# A nanobody against ScpB

Our target is ScpB from Clostridia, a subunit of the SMC-Scp complex, which helps organize bacterial chromosomes. The site spans helices, strands and loops, mixing hydrophobic patches with many charged side chains.

The target sequence: MTINSWAVIECILFMSSEPVALETLTKISGFDREEVLAALEDLRSVYREKGHSIDVVKVGKGWQICIRPEFSSYAEKLYPVKQKRLSHAALETLSIIAYRQPITRAEIEKIRGVKTDKVIQTLLERGLIAEVGRRKGPGRPLLYGTTAKFLLEFNLKDLSELPPPETFFKKNTDNT

The starting nanobody: EVQLVESGGGLVQAGGSLRLSCVASGIKLNDELNAWYRQPPGNERDWVATITVTKPFYADSVKGRFTVSRDNAKNTLYLQMNSLEPEDTATYYCWDYFYEIWGQGTLVTVSS

Folding the sequences together gives this model.
């Protein structure tokens, strides 16, 4: 009957192959910022209340519809080889963040000895890490930490289940 | 209406304590990433503390003195500030990562 504002946002997110930024949502929907944010929250409430297999996730500066982690086994059965594995560099970086969080990109680069811009972007896009704060000082660099999705994807109940740090440092000594 | 509203600021003597609150409306804080920032007079906004589902995080300058927590039933983020120092004087802001929204701020003044 009437078109709900959250359904307009759902339509845009559903049709997109990439996360959709706030500016794009406002432009396409014709809603102002406050209306878009309210519609996003309403959409999330609809998914949550009815126990949908999908949810809205934050990816970088945008939002995307994704399968909730508890349904990942069904997706794996449908497309058993579709999941992209994280590269060795991404896994190494993720492990560093998990053990040293909150940590800056510069601090990660000192540990790894290489630039990590692309890898950090990949981990952010996968929803495995998030910006958890900023360090005081020149440049006010971002601090990264792991997310709830990290725990679910690695089948951990909490961070205490991580293996000792020396275990994966030895696995990653062949970086020259 | 989607907003974050801070309260609990005020004047306190050095060594004292305050508890700040941030009430969300139009969104739910739930298991999302939420943070406190502060802006000292004449300075940039500095990160103070973040609560995530995995663990809380603190800036070095506040570790051991400040505690961030969240009450999902009241849709409220808290910052317990103990052993306050004059350098803690600032306007304190609540921040929501998922929607990237700020509160209006609450002023904390710590006198010597």
């Amino acid at each position: 009957m009437t078109i709900n504002s959250w359904a307009v946002i759902e339509c845009i997110l559903f049709m997109s192959s990439e996360p959709v930024a706030l500016e794009t949502l406002t432009k396409i929907s014709g809603f102002d910022r406050e209306e878009v944010l309210a519609a996003l929250e309403d959409l999330r409430s609809v998914y949550r209340e009815k126990g949908h297999s999908i949810d809205v996730v934050k990816v970088g500066k945008g939002w995307q519809i994704c399968i909730r982690p508890e349904f990942s086994s069904y997706a794996e059965k449908l497309y058993p080889v579709k999941q992209k594995r994280l590269s060795h560099a991404a896994l190494e970086t993720l492990s560093i963040i998990a053990y040293r969080q909150p940590i800056t990109r510069a601090e990660i680069e000192k540990i790894r000895g290489v630039k990590t811009d692309k890898v950090i972007q990949t981990l952010l896009e996968r929803g495995l890490i998030a910006e958890v704060g900023r360090r005081k000082g020149p440049g006010r660099p971002l601090l990264y930490g792991t997310t709830a999705k990290f725990l679910l994807e690695f089948n951990l109940k909490d961070l205490s289940e991580l293996p000792p740090p020396e275990t994966f440092f030895k696995k990653n000594t062949d970086n020259t | 209406e989607v907003q974050l509203v801070e309260s609990g600021g005020g004047l306190v003597q050095a060594g004292g304590s305050l508890r700040l609150s941030c009430v969300a409306s139009g969104i739910k804080l739930n298991d999302e990433l939420n943070a406190w920032y502060r802006q000292p007079p004449g300075n940039e906004r500095d990160w103070v503390a973040t609560i995530t589902v995995t663990k809380p995080f603190y800036a070095d300058s506040v570790k051991g003195r400040f505690t961030v927590s969240r009450d999902n039933a009241k849709n409220t983020l808290y910052l317990q500030m103990n052993s306050l120092e004059p350098e803690d004087t600032a306007t304190y802001y609540c921040w929501d990562y998922f929607y990237e929204i700020w509160g209006q701020g609450t002023l904390v003044t710590v006198s010597s």

Residues are numbered sequentially along each chain, without an antibody numbering scheme. Every structure and outcome here comes from computational prediction, and none is measured. Each mutant edits the parent, the best nanobody so far, and is compared with it.

## CDR3 and its neighbors

We begin with G26→E + F98→N, which is predicted to bind much more weakly. In the parent, CDR3's F98 nestles among target R44, V56, V57, K58 and W63, while G26 only grazes the target. Small, polar asparagine seems a poor substitute for that ring, but the mutant has no reliable pose to inspect.

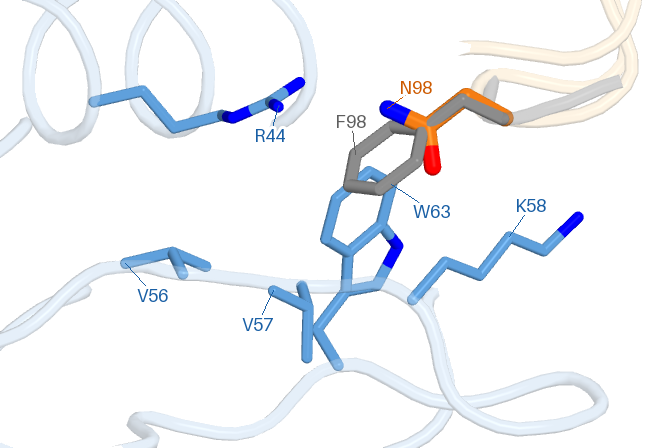
F98→N beside target R44, K58 and W63, with the old side chain gray, the new one orange and target residues blue. Only one of the repeated predictions is pictured each time, with dashes for its possible hydrogen bonds; the text follows the consensus of the predictions, so the two can differ.

T54→S + Y99→I is predicted to bind more weakly. In CDR2, serine keeps contact with target L151 and L159 but loses T147 and the hydrogen bond to T146's backbone. In CDR3, tyrosine lies against target L37, L40 and E41 and hydrogen-bonds to E41; isoleucine retains only L37. Either loss could matter.

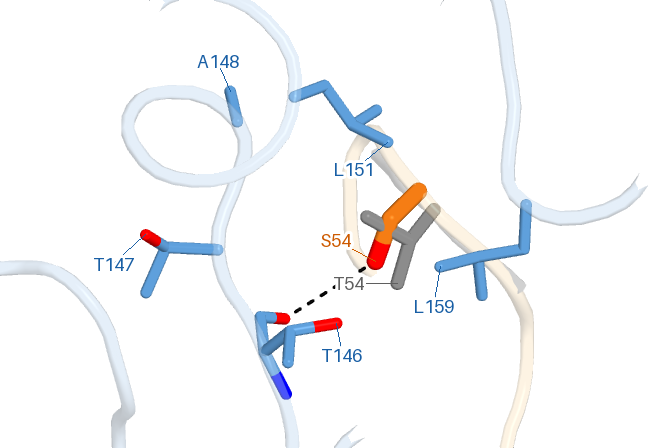
T54→S near target T146, T147, L151 and L159.

For G26→F + N30→F + F98→L + I101→L, the prediction is much weaker binding, with no trustworthy pose. Of these binder residues, only F98 has substantial contacts in the parent. Losing its ring is a plausible cause, though the new CDR1 bulk may contribute.

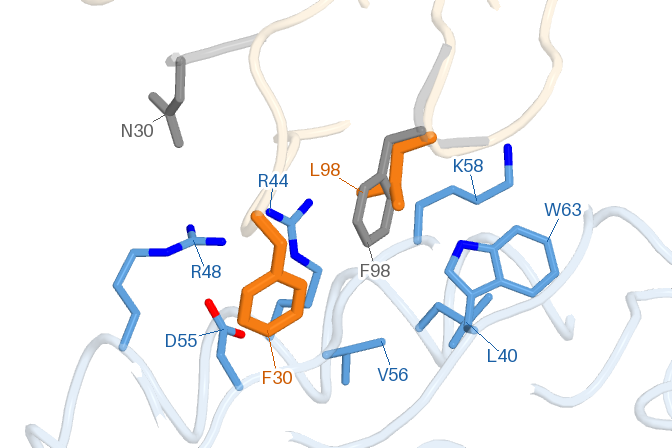
F98→L + N30→F laid onto the parent's pose, near target R44, R48 and W63.

T50→W + T54→S + F98→D + I101→E is also predicted to bind far more weakly, and its placement is uncertain. A charge replaces the ring at binder position 98, and bulky tryptophan replaces a threonine that hydrogen-bonds to target V132's backbone. We cannot separate these effects.

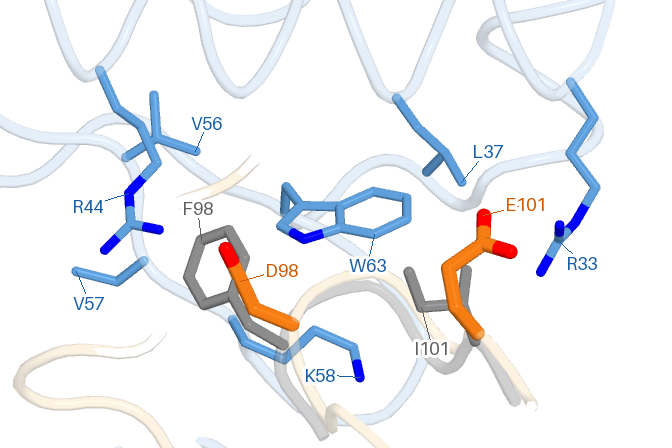
F98→D + I101→E laid onto the parent's pose, near target R33, L37, K58 and W63.

## CDR2 and the flanking loops

With G26→E + T54→M, predicted binding is about unchanged. Binder E26 skims target E41, as glycine did. Methionine gives up the hydrogen bond to target T146 but still meets T147, L151 and L159, so that bond looks dispensable. Tolerance of G26→E here also points toward F98→N as the first mutant's problem.

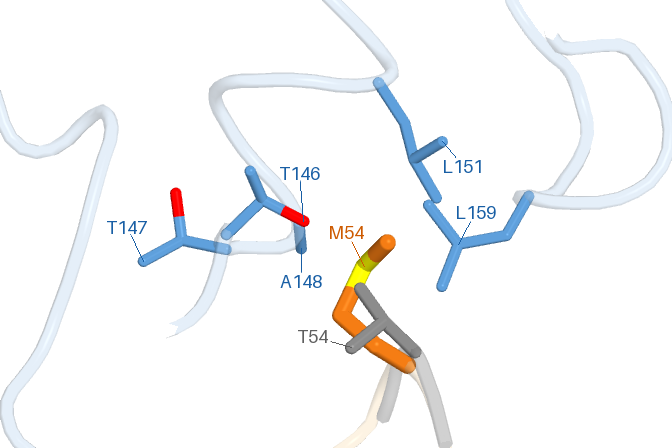
T54→M near target T147, L151 and L159.

T50→I + F57→Y + Y97→K + F98→N is predicted to bind much more weakly, without a dependable pose. Besides losing F98, the binder loses the hydroxyl at 50 and puts lysine where Y97 lay against target K58. Charge repulsion there is possible but unproven.

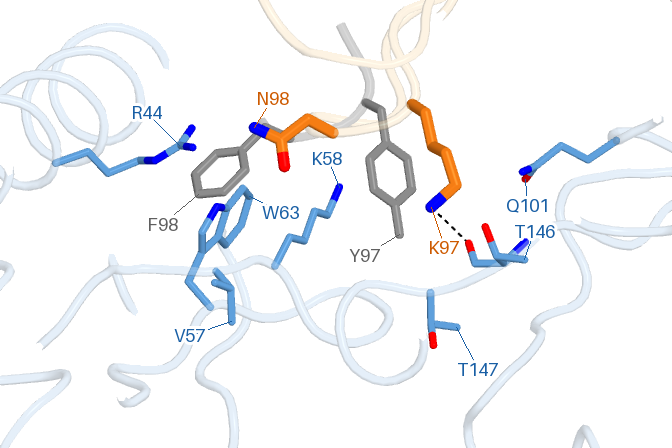
F98→N + Y97→K near target R44, K58 and W63.

Next, N30→A + F98→I is predicted to bind more weakly. Binder position 30 stays marginal, but isoleucine only brushes target R44, K58 and W63, losing the ring's snug fit and the backbone hydrogen bond to W63. Hydrophobicity alone seems insufficient: this pocket appears to suit a broad, flat side chain.

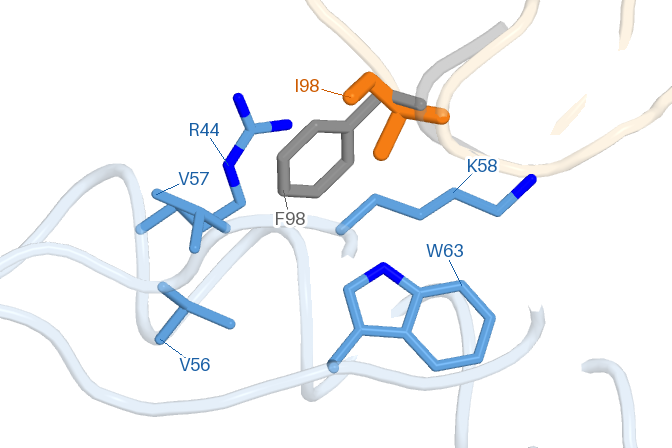
F98→I among target R44, V56, V57, K58 and W63.

## CDR1 and CDR2 along the target's surface

I27→K + L33→Y leaves predicted binding essentially level. Lysine keeps isoleucine's contact with target E41, though it brings positive charge near R44. Tyrosine rests against target V132 as leucine did, apparently gaining nothing from its size.

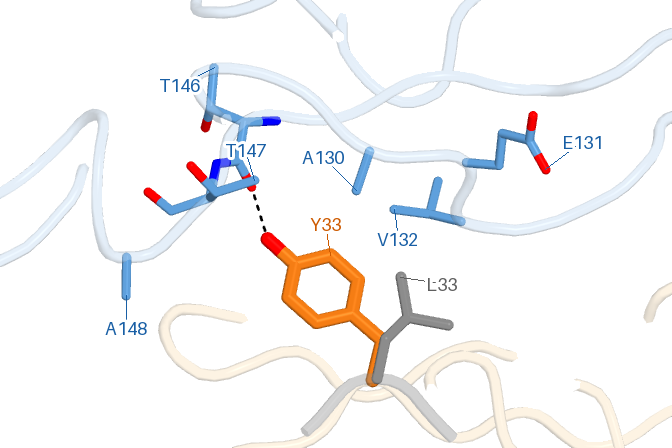
L33→Y near target A130, E131 and V132.

E32→N + L33→I + K55→F + Y97→Q is predicted to bind more tightly. Binder N32 hydrogen-bonds to target R44, where glutamate had no steady partner. F55 adds target Q101 to lysine's contact with L159. I33 stays against target V132, and Q97 keeps the backbone hydrogen bond to K58 without tyrosine's packing. Binder framework residues Y37 and E44 also gain hydrogen bonds to the target backbone. No edit can claim the gain alone, and all four enter the new parent.

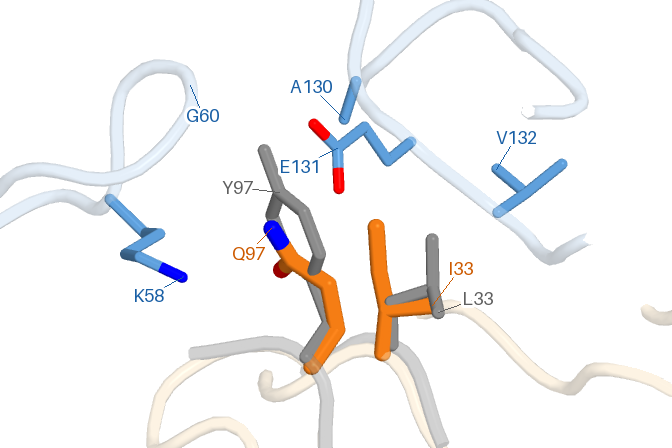
Y97→Q + L33→I near target K58 and V132.

Tighter binding is also predicted for K28→T + F57→G. Threonine keeps lysine's backbone hydrogen bond to target E41 and adds one through its hydroxyl. Glycine abandons the ring's packing against target Q101, P102 and V132, merely grazing P102. Perhaps the space lets CDR2 settle, since binder T54 regains contacts with target T146 and T147 that the previous step had lost. Both edits carry forward.

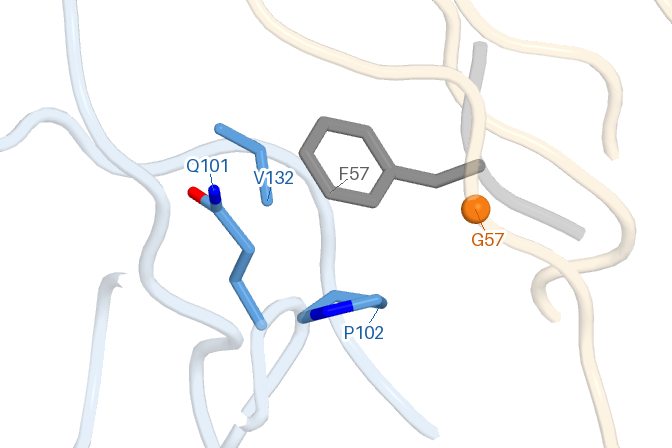
F57→G near target Q101, P102 and V132.

N30→E + I33→D is predicted to bind more weakly. Binder E30 finds no steady partner, even with target R48 nearby, and D33 hardly reaches target V132. Leucine, tyrosine and isoleucine all cover that valine, so position 33 probably needs nonpolar surface.

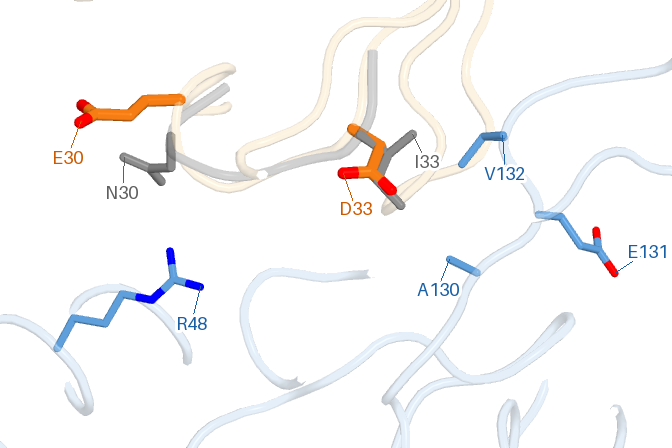
I33→D + N30→E near target V132 and R48.

## The CDR2 tip and CDR3

Predicted binding weakens with T54→L + Y99→N. Leucine trades threonine's hydrogen bonds for broad contact with target T146, T147, A148, L151 and L159. Asparagine, however, largely withdraws from target L37 and E41, and binder T28 loses its side-chain bond to E41. Because methionine was tolerated at 54, suspicion falls on the missing tyrosine.

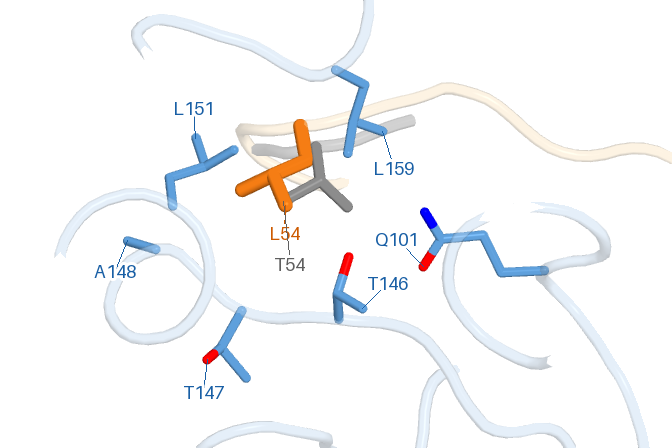
T54→L near target T146, T147, A148, L151 and L159.

V53→L + Y99→W is likewise predicted to bind more weakly. Leucine loosens valine's contact with target A148. Tryptophan covers target L37, L40 and E41 but lacks tyrosine's hydrogen bond to E41, suggesting that the hydroxyl matters alongside the ring.

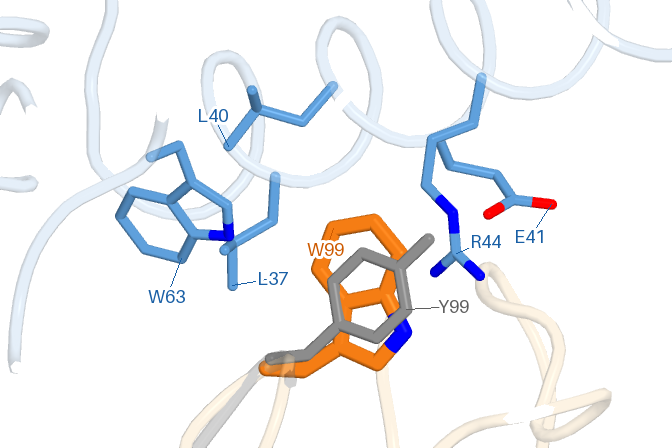
Y99→W near target L37, L40 and E41.

V53→D + T54→V is predicted to bind more tightly. Aspartate leaves target A148 and finds no lasting partner. Valine, shaped like threonine but nonpolar, gives up the bonds to target T146 while staying against T147, L151 and L159, plausibly a good match for the leucines. Binder D31 also settles against target R48. These contacts only partly explain the gain; the pair joins the parent.

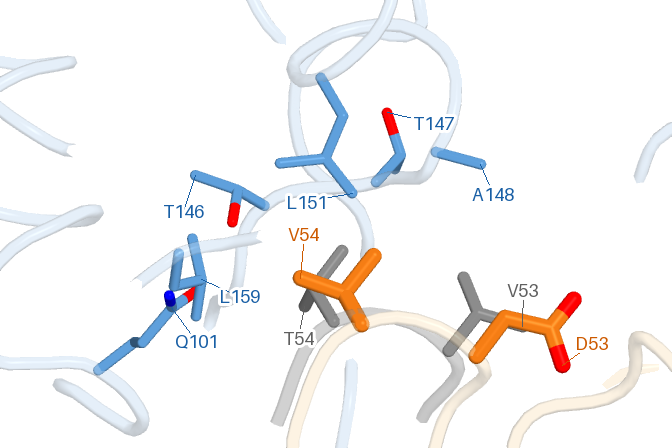
T54→V + V53→D near target T147, A148, L151 and L159.

## Around the target's arginines and V132

D31→S + G57→I is predicted to bind far more weakly. Serine forfeits aspartate's salt bridge with target R48. Isoleucine restores packing against target P102 and V132, yet binder I33 slips off V132, and binder V54 off target T147 and L159. Both the lost charge and the added bulk could be responsible.

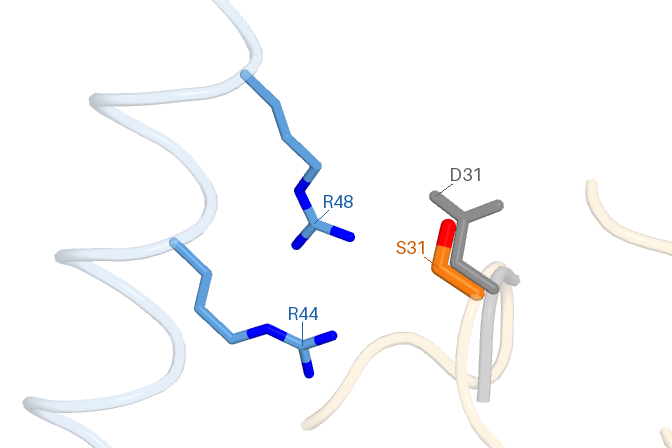
D31→S beside target R44 and R48.

For N30→I + D31→T + F98→L + I101→M, we get weaker predicted binding. Threonine exchanges the salt bridge with target R48 for a hydrogen bond to R44. Leucine reaches target R44 and K58 but misses V56, V57 and W63, again covering less than phenylalanine. Binder positions 30 and 101 remain peripheral.

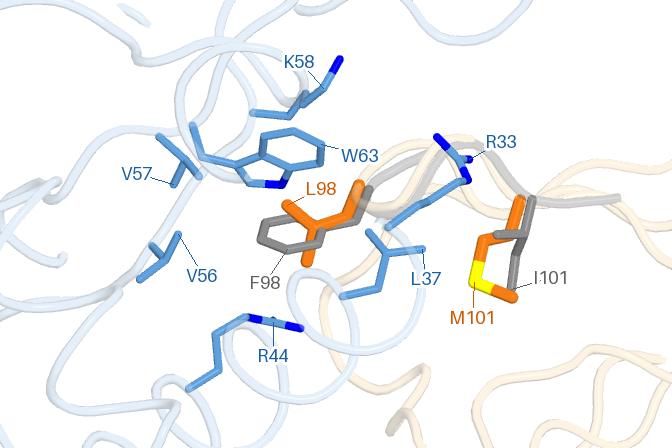
F98→L + I101→M near target R33, L37, R44, K58 and W63.

G26→T + F55→V is predicted to bind more weakly. Threonine gains contact with target A38. But the parent's F55 now spans target Q101, P102, V132 and G145, whereas valine reaches only Q101 and L159, and is probably too small for this surface.

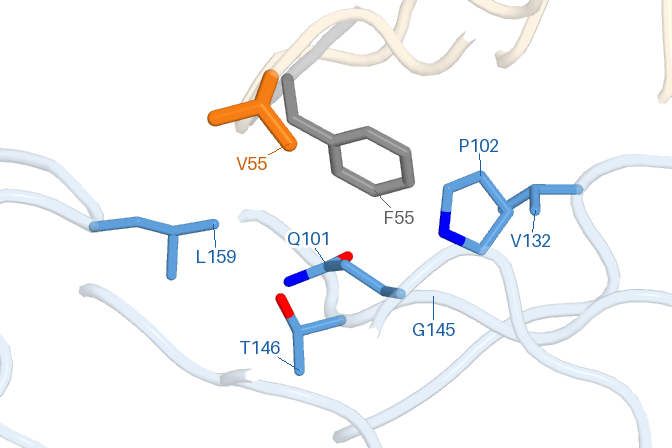
F55→V near target Q101, P102, V132, G145 and L159.

T52→V + Q97→H is predicted to bind much more weakly. Valine, where threonine only skimmed V132, adds packing against target Q101 and V132. Histidine keeps the backbone bond to target K58 and adds packing against K58 and A130. Meanwhile, binder D31 and N32 lose their hold on target R48 and R44. The local gains may come at the cost of CDR1's position.

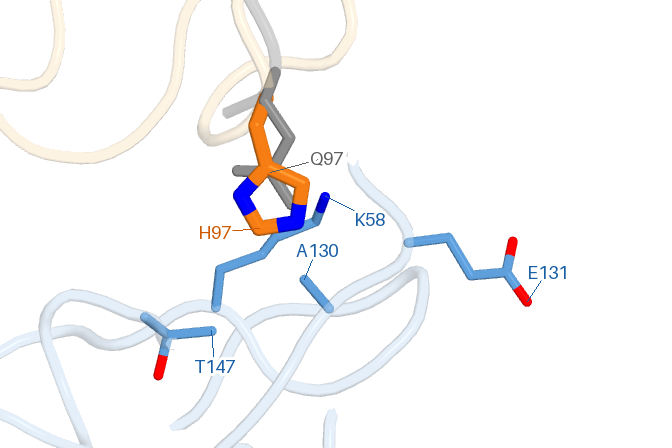
Q97→H near target K58 and A130.

## The whole interface

The best design carries K28→T + E32→N + L33→I + V53→D + T54→V + K55→F + F57→G + Y97→Q. It has a confidently modelled interface and is predicted to bind far more tightly than the start.

Its sequence: EVQLVESGGGLVQAGGSLRLSCVASGITLNDNINAWYRQPPGNERDWVATITDVFPGYADSVKGRFTVSRDNAKNTLYLQMNSLEPEDTATYYCWDQFYEIWGQGTLVTVSS

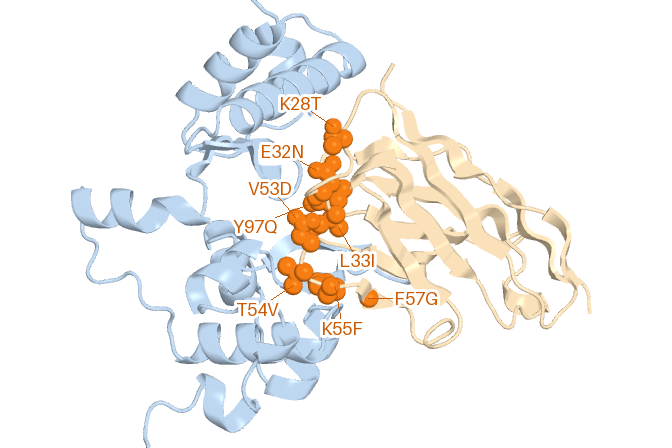
The final complex, with the target pale blue, the binder pale orange and side chains that differ from the start as orange spheres.

So what does ScpB want? In CDR3, the predictions favor phenylalanine at 98, in the target pocket around K58 and W63, and tyrosine at 99, against target L37 and E41. Binder E100, never varied, forms salt bridges with target K58 and K61.

In CDR1, they favor polar partners for the target's charges: binder T28 for E41, N32 for R44 and acidic D31 for R48. Binder position 33 suits a hydrophobic side chain over target V132. In CDR2, they favor valine at 54 against target L151 and L159, an aromatic ring at 55 and glycine at 57. Binder T50 and framework residues Y37, E44 and D46 supply hydrogen bonds to the target backbone.

The predictions argue against replacing F98 or Y99, shrinking F55, putting an acid at 33, removing D31's charge, or adding packing at the expense of CDR1's polar bonds. Because the edits always come in groups, each of these preferences remains an inference.